How can a small protein grip a surface that is at once charged, aromatic and nearly bare? The target, a ModE family transcriptional regulator from Burkholderiales, poses that problem. Its helices display arginines, a tyrosine and a tryptophan, whose flat faces invite packing and whose polar groups need partners. Nearby, a glycine-rich loop offers mostly backbone.

Target sequence: MRIRHRDLLAIGPGKVDLLEAIQAHGSIAAAARSMGMSYRRAWLLIDELNRALREPATHSGHGGVSGGGSGLTPAGERLVALYRDIEKTAQRACAEQLDGLLGLLKD

Starting design, a minibinder of 87 residues: SVPVLDIRTTRTVVGGATIFVAETADGRIRLKVTVREGEPPTAELRPAKGPTREQLEQVFAEAFDLVDRYHPEEPPQLFKLMDELLN

This is the structural model for those sequences.
Amino acid sequence: MRIRHRDLLAIGPGKVDLLEAIQAHGSIAAAARSMGMSYRRAWLLIDELNRALREPATHSGHGGVSGGGSGLTPAGERLVALYRDIEKTAQRACAEQLDGLLGLLKD
Amino acid sequence: SVPVLDIRTTRTVVGGATIFVAETADGRIRLKVTVREGEPPTAELRPAKGPTREQLEQVFAEAFDLVDRYHPEEPPQLFKLMDELLN
């Protein structure tokens, strides 16, 4: 499911998967590698997302430590939680329509 | 599949510059990125030939991720540098 806001942003499974990977791996580079995605692609997706949000979804954890990395802000965590809740709710509410669509696919 | 390289990174502040190095543990691939306020970043790759694009992308990713932590405005310029170094 892709959620659009004007011409600037579509929130879809790809960006949300990337946010979850950043949370799990602690850096954009590691997250991108885990998804088979180039670092440039991942960085640009996060930059696009953060520029569209009132509060950024990620933070750079250079917090004075050489082992710093990236993580999710409260806004980022909320975004992921909301998106996954929307997915679950839609799957549950649209089960008959989804079965209808699957019935159109080849076996 | 592409083997994941063991890459070590360092950040060093020298005078008016910050130097970021990403180097494979075997020492075969080394990238140095220099950031100075008010100037475009520069990069030196060693060796310039031989490493595959996939190896270089891993080295660039580790270096640029470290630069992003301290200078989040720099990665777009670094992507341009990567294109110049790979072409």
């Amino acid at each position: 499911m892709r959620i659009r806001h004007r011409d600037l942003l579509a929130i879809g499974p790809g960006k949300v998967d990337l946010l979850e990977a950043i949370q799990a791996h602690g850096s954009i580079a590691a997250a991108a590698r885990s998804m088979g995605m180039s670092y440039r692609r991942a960085w640009l997706l996060i930059d696009e997302l953060n520029r569209a949000l009132r509060e950024p979804a990620t933070h750079s954890g250079h917090g004075g430590v050489s082992g710093g990395g990236s993580g999710l802000t409260p806004a980022g965590e909320r975004l992921v939680a909301l998106y996954r809740d929307i997915e679950k709710t839609a799957q549950r509410a649209c089960a008959e329509q989804l079965d209808g669509l699957l019935g159109l696919l080849k076996d | 599949s592409v083997p994941v390289l063991d890459i070590r990174t360092t950040r060093t502040v020298v005078g008016g510059a910050t130097i970021f190095v990403a180097e494979t543990a075997d020492g075969r691939i080394r990238l140095k990125v220099t950031v100075r306020e008010g100037e475009p970043p520069t990069a030196e790759l060693r060796p310039a030939k031989g490493p595959t694009r996939e190896q270089l992308e891993q080295v660039f990713a580790e270096a640029f991720d470290l630069v992003d932590r301290y200078h989040p405005e720099e990665p777009p310029q670094l992507f341009k540098l990567m294109d110049e170094l790979l072409n």

Every structure here is predicted, and every change in binding is a computational model's judgment of an interface, with nothing measured. The binder meets the target through two helices and a loop near its N-terminus. Substitutions are always in the binder, and the target's residues are marked as such. Each step is made on, and compared with, the working design, meaning the best so far.

What does A61V/F64Q/R69A do? In the first helix, Ala61 and Phe64 rest on target Tyr39, while Arg69 hydrogen-bonds to the backbone of target Gly68 and lies against target Gly69.

Prediction: The variant is a far poorer predicted binder, with no reliable docked arrangement. Crowding or lost nonpolar contact at the tyrosine could be responsible, as could shortening the arginine. The starting design stays.

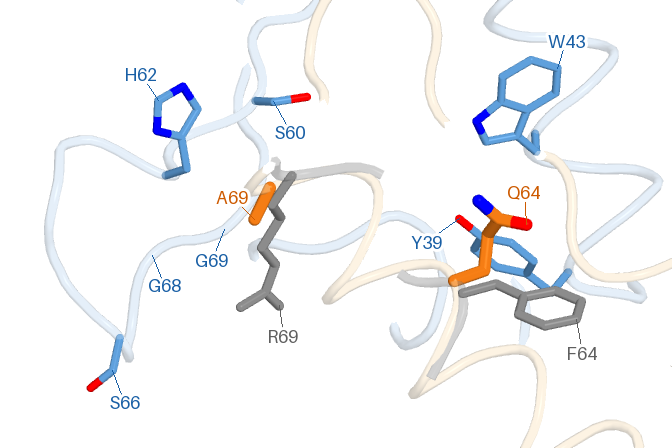
R69A and F64Q laid onto the earlier pose near target Tyr39, Gly68 and Gly69, with old side chains gray, new ones orange and target residues blue. In every panel, a dashed line is a polar contact in that particular model; the text goes by what most predictions agree on, which may be fewer bonds.

How does Y70Q/F79W/M82E fare? Tyr70 touches target His62. In the second helix, Phe79 sits among target Tyr39, Arg40, Trp43 and Leu44, its backbone hydrogen-bonded to that arginine, which Met82 only grazes.

Prediction: This is a much poorer predicted binder, and the model cannot place it with confidence. Tryptophan may be too large for the phenylalanine's niche, though the other substitutions could share the blame.

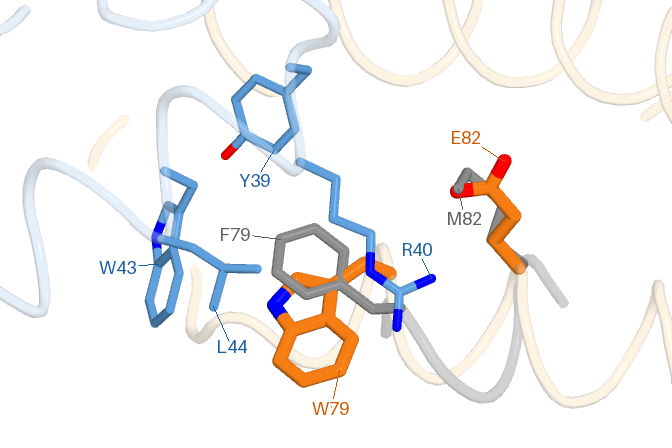
F79W and M82E beside target Tyr39, Arg40, Trp43 and Leu44.

What about R69K/F79Y? Arg69 reaches the target's glycine-rich loop, and Phe79 nestles between target Tyr39 and Trp43.

Prediction: Though chemically conservative, the pair gives a far poorer predicted binder with no trustworthy pose. Tyrosine's hydroxyl may lack room or a partner, and lysine may not reproduce arginine's hydrogen bonding.

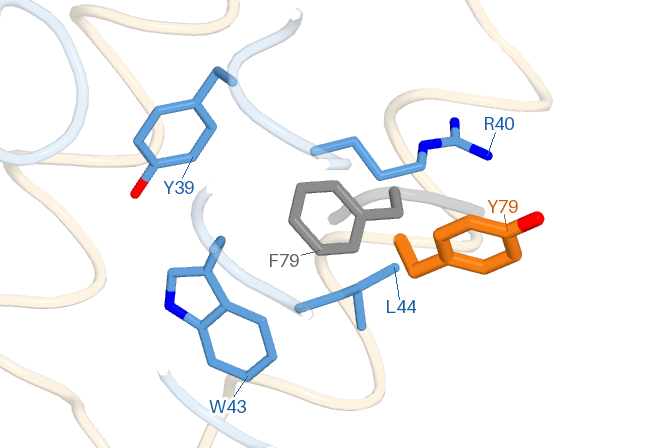
F79Y laid onto the earlier pose among target Tyr39, Arg40, Trp43 and Leu44.

What follows from A61V/E62Y? Ala61 lies against target Tyr39, and Glu62 forms a salt bridge with target Arg33.

Prediction: A much poorer predicted binder results, its position on the target uncertain. Both side chains grow and a charge pair becomes impossible. Valine at 61 has now appeared in two such variants, suggesting that space there is tight.

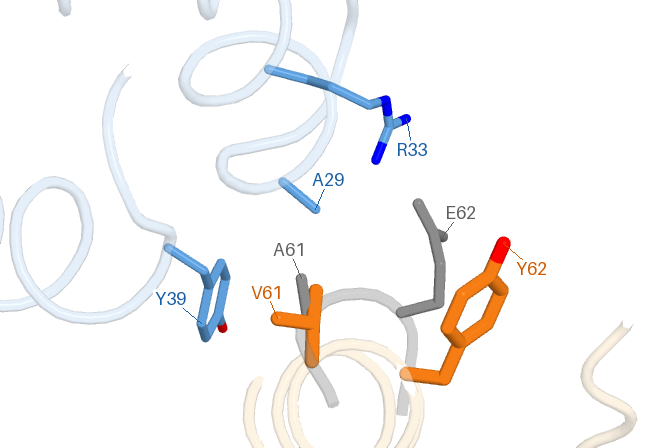
A61V and E62Y near target Ala29, Arg33 and Tyr39.

How does the interface respond to R69K/D83H? Arg69 bonds to the backbone of target Gly68, and Asp83, in the second helix, pairs its charge with target Arg40.

Prediction: The variant is a far poorer predicted binder. Lys69 lies against target Gly61 and His62 without the old hydrogen bond. His83 finds no steady partner, and the backbone of Phe79 lets go of target Arg40. Leaving that arginine unpaired is a plausible cost.

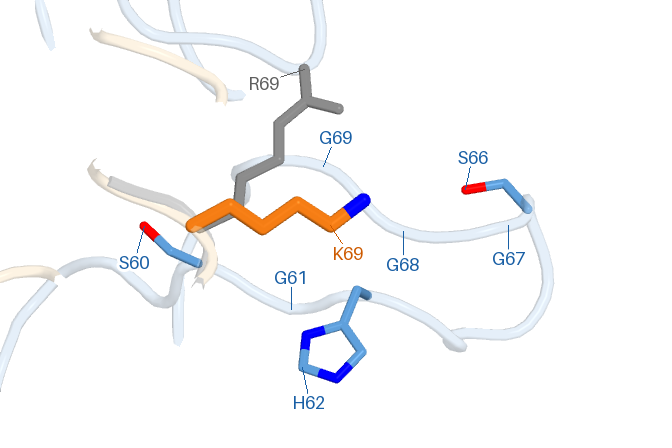
R69K beside the target loop containing Gly61, His62, Gly68 and Gly69.

What happens with R69Q/P75M? Arg69 contacts target Gly68 and Gly69, while Pro75, in the second helix, touches target Trp43.

Prediction: This is a better predicted binder and becomes the working design. Gln69 packs against target Gly68, and its backbone hydrogen-bonds to target His62. Met75 spans target Tyr39 and Trp43. Asp65 gains a hydrogen bond to that tyrosine, while Pro76 slips from the tryptophan. Methionine's flexible, nonpolar chain probably suits the two rings, but its share cannot be separated from glutamine's.

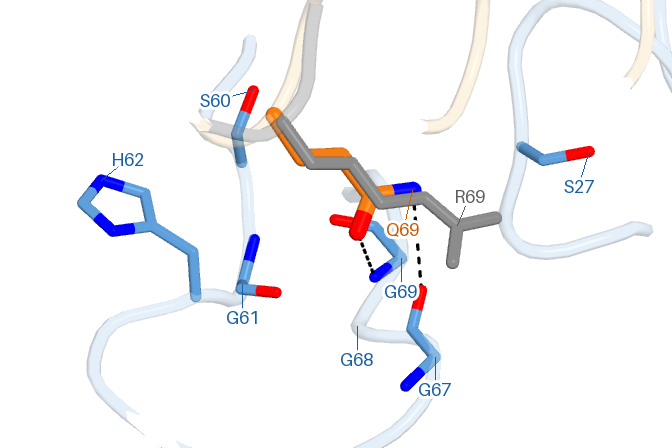
R69Q with target Gly61, His62, Gly68 and Gly69.

What does V4E/D68N/P76L bring? Val4, in the N-terminal loop, leans on target Arg33. Asp68 hydrogen-bonds to target Trp43, which Pro76 now scarcely reaches.

Prediction: The result is a better predicted binder, and all three substitutions carry forward. Glu4 adds a salt bridge to its packing on target Arg33. Asn68 keeps the bond to target Trp43, Leu76 settles against that ring, and Gln69 picks up target Gly61. Charge pairing and fuller cover of the tryptophan may both help.

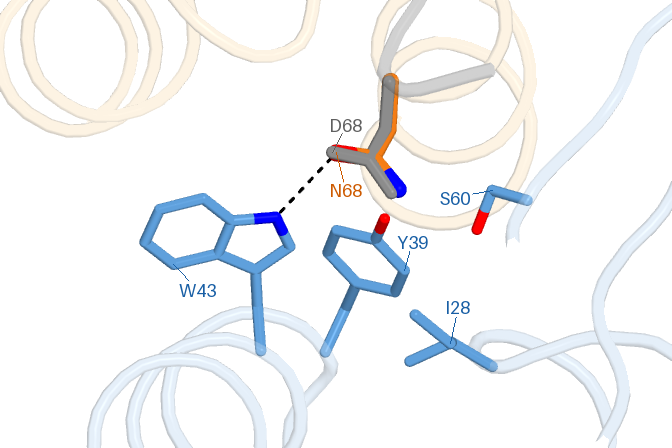
D68N near target Tyr39 and Trp43.

Where does F64L/Q69L lead? Phe64 rests on target Tyr39. Gln69 touches target Gly61 and Gly68 and hydrogen-bonds to the backbone of target Gly69.

Prediction: The variant is about as good a predicted binder as the working design, which stays. Leu64 still meets the tyrosine, and Leu69 lies along target Ser60, Gly61, Gly68 and Gly69. Broader packing may offset the missing hydrogen bond.

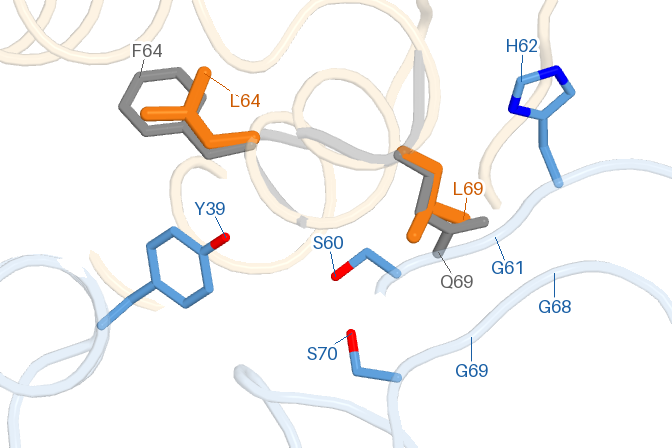
Q69L and F64L with target Tyr39, Ser60, Gly61, Gly68 and Gly69.

How does E4Q/F79L compare? Glu4 forms a salt bridge with target Arg33. Phe79 contacts target Tyr39, Arg40 and Trp43, with a backbone hydrogen bond to Arg40.

Prediction: It is a poorer predicted binder. Gln4 keeps the packing without the charge pair. Leu79 touches the same neighbors but loses the backbone bond, while Asp65 gains a hydrogen bond to target Ser27. Leucine may fill the niche less well than a flat ring, although the lost charge could also matter.

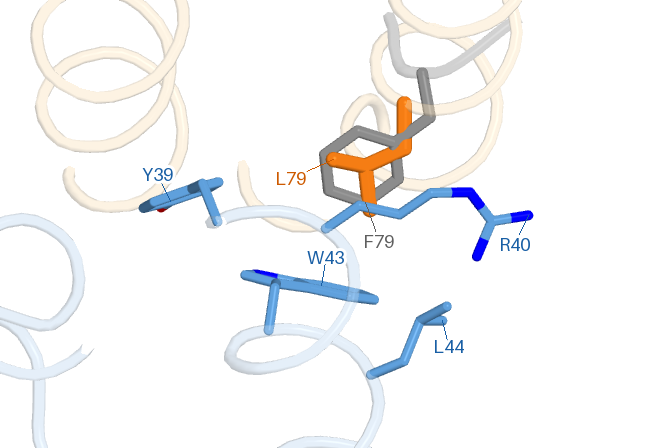
F79L among target Tyr39, Arg40, Trp43 and Leu44.

What comes of A61P/Q69L/Y70L? Along the first helix, Ala61 touches target Tyr39, Gln69 meets the target's glycine-rich loop, and Tyr70 rests on target His62.

Prediction: Together they make a far poorer predicted binder. Pro61 still touches the tyrosine and Leu69 meets target Ser60 and Gly68, but Leu70 holds nothing steadily. Asp65 bonds to the backbone of target Ala29, and Glu4 loses its packing on target Arg33. Since leucine at 69 was tolerated earlier, suspicion falls on proline, which disrupts helices, or on the loss of Tyr70.

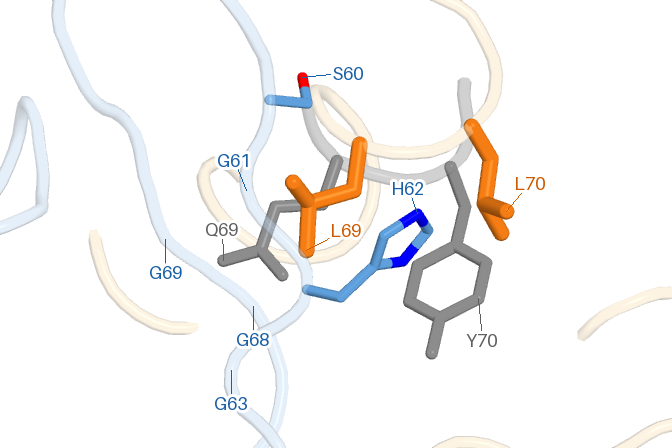
Q69L and Y70L beside target Ser60, His62 and Gly68.

What is the effect of N68V/F79E/D83E? Asn68 hydrogen-bonds to target Trp43, Phe79 packs between the target's aromatic rings, and Asp83 pairs with target Arg40.

Prediction: The variant is a much poorer predicted binder, and no dependable complex emerges. Valine's side chain cannot hydrogen-bond, and glutamate at 79 puts a charge where a nonpolar ring sat. Either could hurt, so little is learned about lengthening the acid at 83.

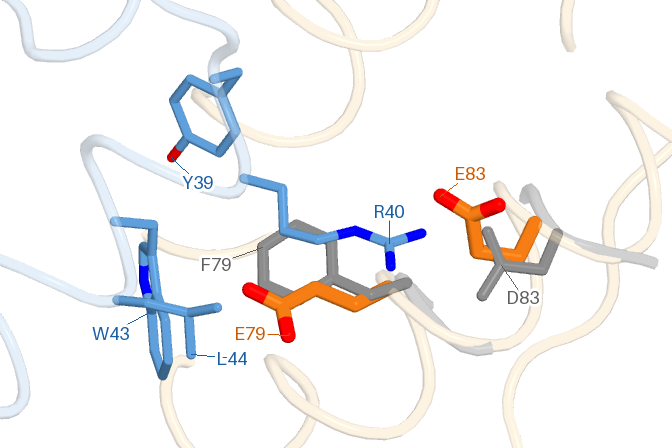
F79E and D83E laid onto the earlier pose near target Tyr39, Arg40 and Trp43.

What happens under E62I/M82Q? Glu62 makes a salt bridge with target Arg33, and Met82 just brushes target Arg40.

Prediction: This is a better predicted binder and takes over as the working design. Ile62 only grazes target Ala29, and Gln82 has no lasting contact. Target Arg33 loses its salt bridges to both Glu62 and Glu4, but gains a hydrogen bond from the backbone of Val2 and packing from Gln58. The new side chains' own contacts do not explain the gain, which may come from this rearrangement.

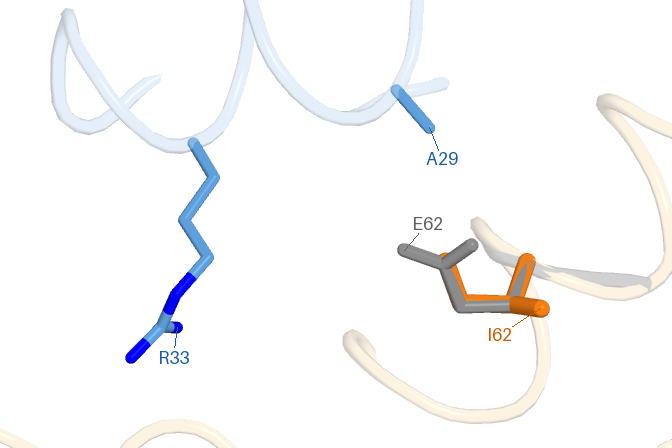
E62I near target Ala29 and Arg33.

How does E57D/D65L turn out? In the first helix, Glu57 touches target Ser38 and hydrogen-bonds to the backbone of target Tyr39. Asp65 packs against target Ala29 and Tyr39 and also bonds to the tyrosine.

Prediction: A far poorer predicted binder emerges, without a credible pose. The shorter acid may fall short of the backbone, and leucine cannot supply a polar partner.

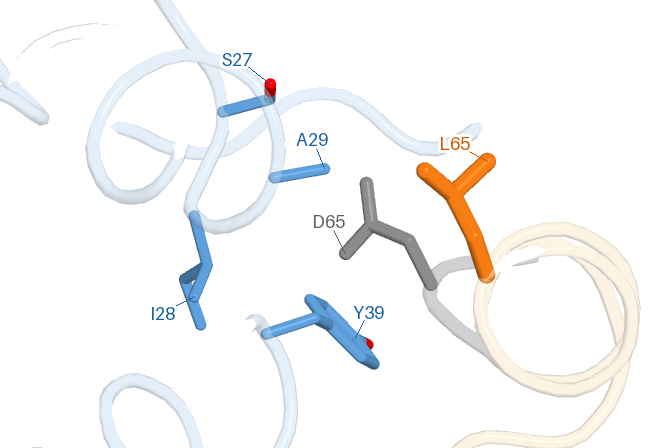
D65L beside target Ser27, Ile28, Ala29 and Tyr39.

What does P3Q/A61F/F79W change? Pro3 skims target Arg33, Ala61 sits against target Tyr39, and Phe79 contacts target Tyr39, Arg40 and Trp43.

Prediction: The variant is a much poorer predicted binder. Gln3 finds no regular partner, Phe61 reaches target Ala29 as well as Tyr39, and Trp79 keeps the old neighbors. Val2 and Glu4 come away from target Arg33, and Glu57 from target Ser38. The larger rings may wedge the surfaces apart.

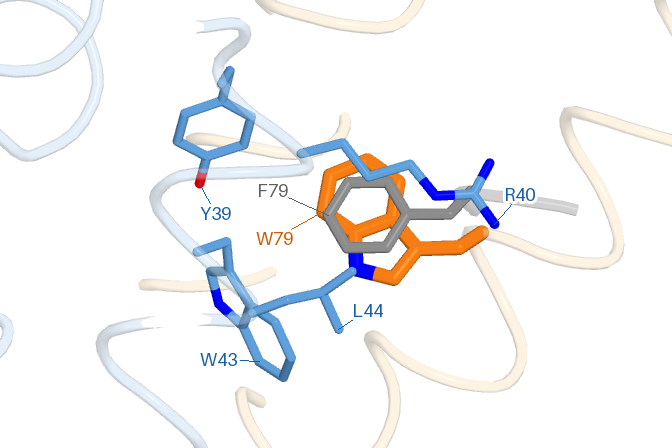
F79W among target Tyr39, Arg40, Trp43 and Leu44.

What about E4D/F64L/D65A? Glu4 leans on target Arg33. Phe64 and Asp65 both meet target Tyr39, the aspartate hydrogen-bonding to it and also touching target Ala29.

Prediction: This is a far poorer predicted binder, even though Asp4 forms a salt bridge with the arginine. Leu64 and Ala65 touch the tyrosine, but the hydrogen bond is gone and Glu57 loses its hold. Gln69 trades target Gly61 for a backbone bond at target Gly68. Because F64L was tolerated earlier, removing the polar group at 65 is the likelier cause.

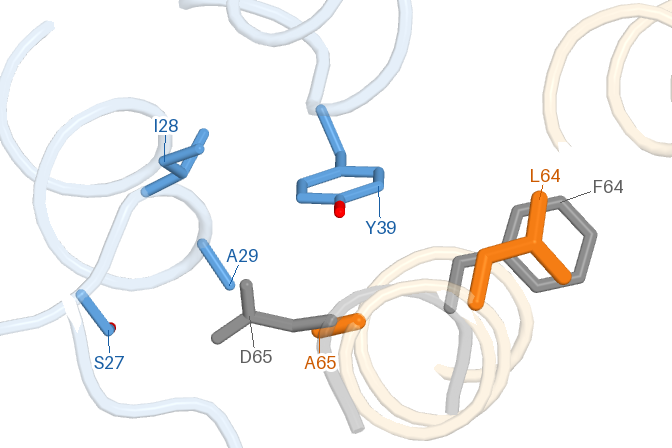
D65A and F64L near target Ala29 and Tyr39.

How does D65N/Q69N perform? Asp65 touches target Ala29 and bonds to target Tyr39, while Gln69 lies on target Gly61 and Gly68.

Prediction: It is neither a clearly better nor a clearly poorer predicted binder, so the working design stands. Asn65 keeps the packing and bonds instead to the backbone of target Ile28 and Ala29. Asn69 packs and hydrogen-bonds at target Gly61 and His62. Position 65 seems to need hydrogen bonding more than charge.

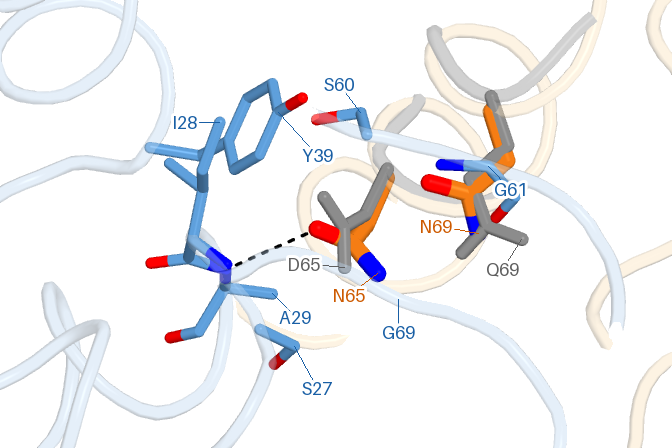
Q69N and D65N with target Ile28, Ala29, Tyr39 and Gly61.

What results from F64I/N68S? Phe64 packs against target Tyr39, and Asn68 hydrogen-bonds to target Trp43.

Prediction: The variant is a poorer predicted binder. Ile64 still meets the tyrosine, but Ser68 hardly reaches either ring. Glu57 loses its contacts, and Gln69 exchanges target Gly61 for a backbone bond at target Gly69. Serine is probably too short for the tryptophan, though isoleucine's branched shape may contribute.

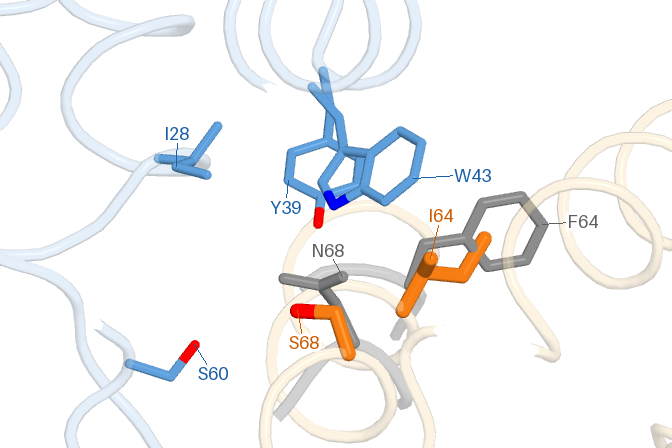
N68S and F64I near target Tyr39 and Trp43.

The best design overall carries V4E/E62I/D68N/R69Q/P75M/P76L/M82Q. It is a far better predicted binder than the start, with a confidently modelled interface.

Final sequence: SVPELDIRTTRTVVGGATIFVAETADGRIRLKVTVREGEPPTAELRPAKGPTREQLEQVFAIAFDLVNQYHPEEMLQLFKLQDELLN

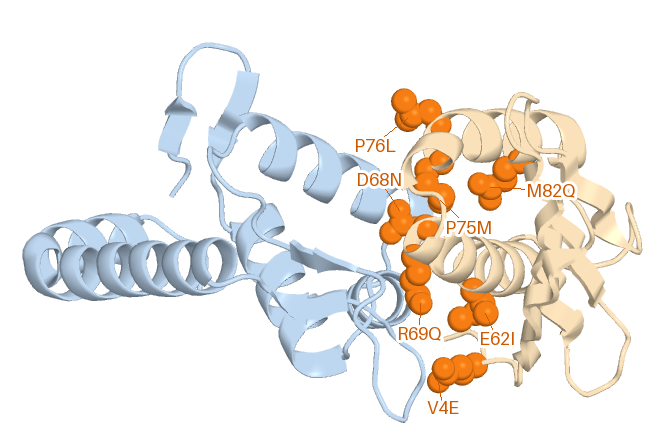
The whole final complex, with the target pale blue, the binder pale orange and side chains that differ from the start as orange spheres.

So what does this target want from a binder? The predictions favor nonpolar cover for target Tyr39 and Trp43, supplied by Met75, Leu76, Phe79 and Phe64, with leucine tolerated at 64. They favor a small alanine at 61 and phenylalanine at 79. Every replacement at either position belongs to a poorer predicted binder, although none is tested alone.

Around that core, the predictions favor polar side chains of the right reach: Glu57 for the backbone of target Tyr39, aspartate or asparagine at 65, Asn68 for target Trp43, and Asp83 for target Arg40. Against the target's glycine-rich loop, uncharged glutamine, asparagine or leucine can serve at 69, with Tyr70 retained. Target Arg33 is held by the backbone of Val2 and packing from Glu4 and Gln58, and appears not to need a salt bridge.

The choices to avoid, on these predictions, are bulk or proline at 61, larger or charged side chains at 79, and the loss of polar partners at 65, 68 and 83.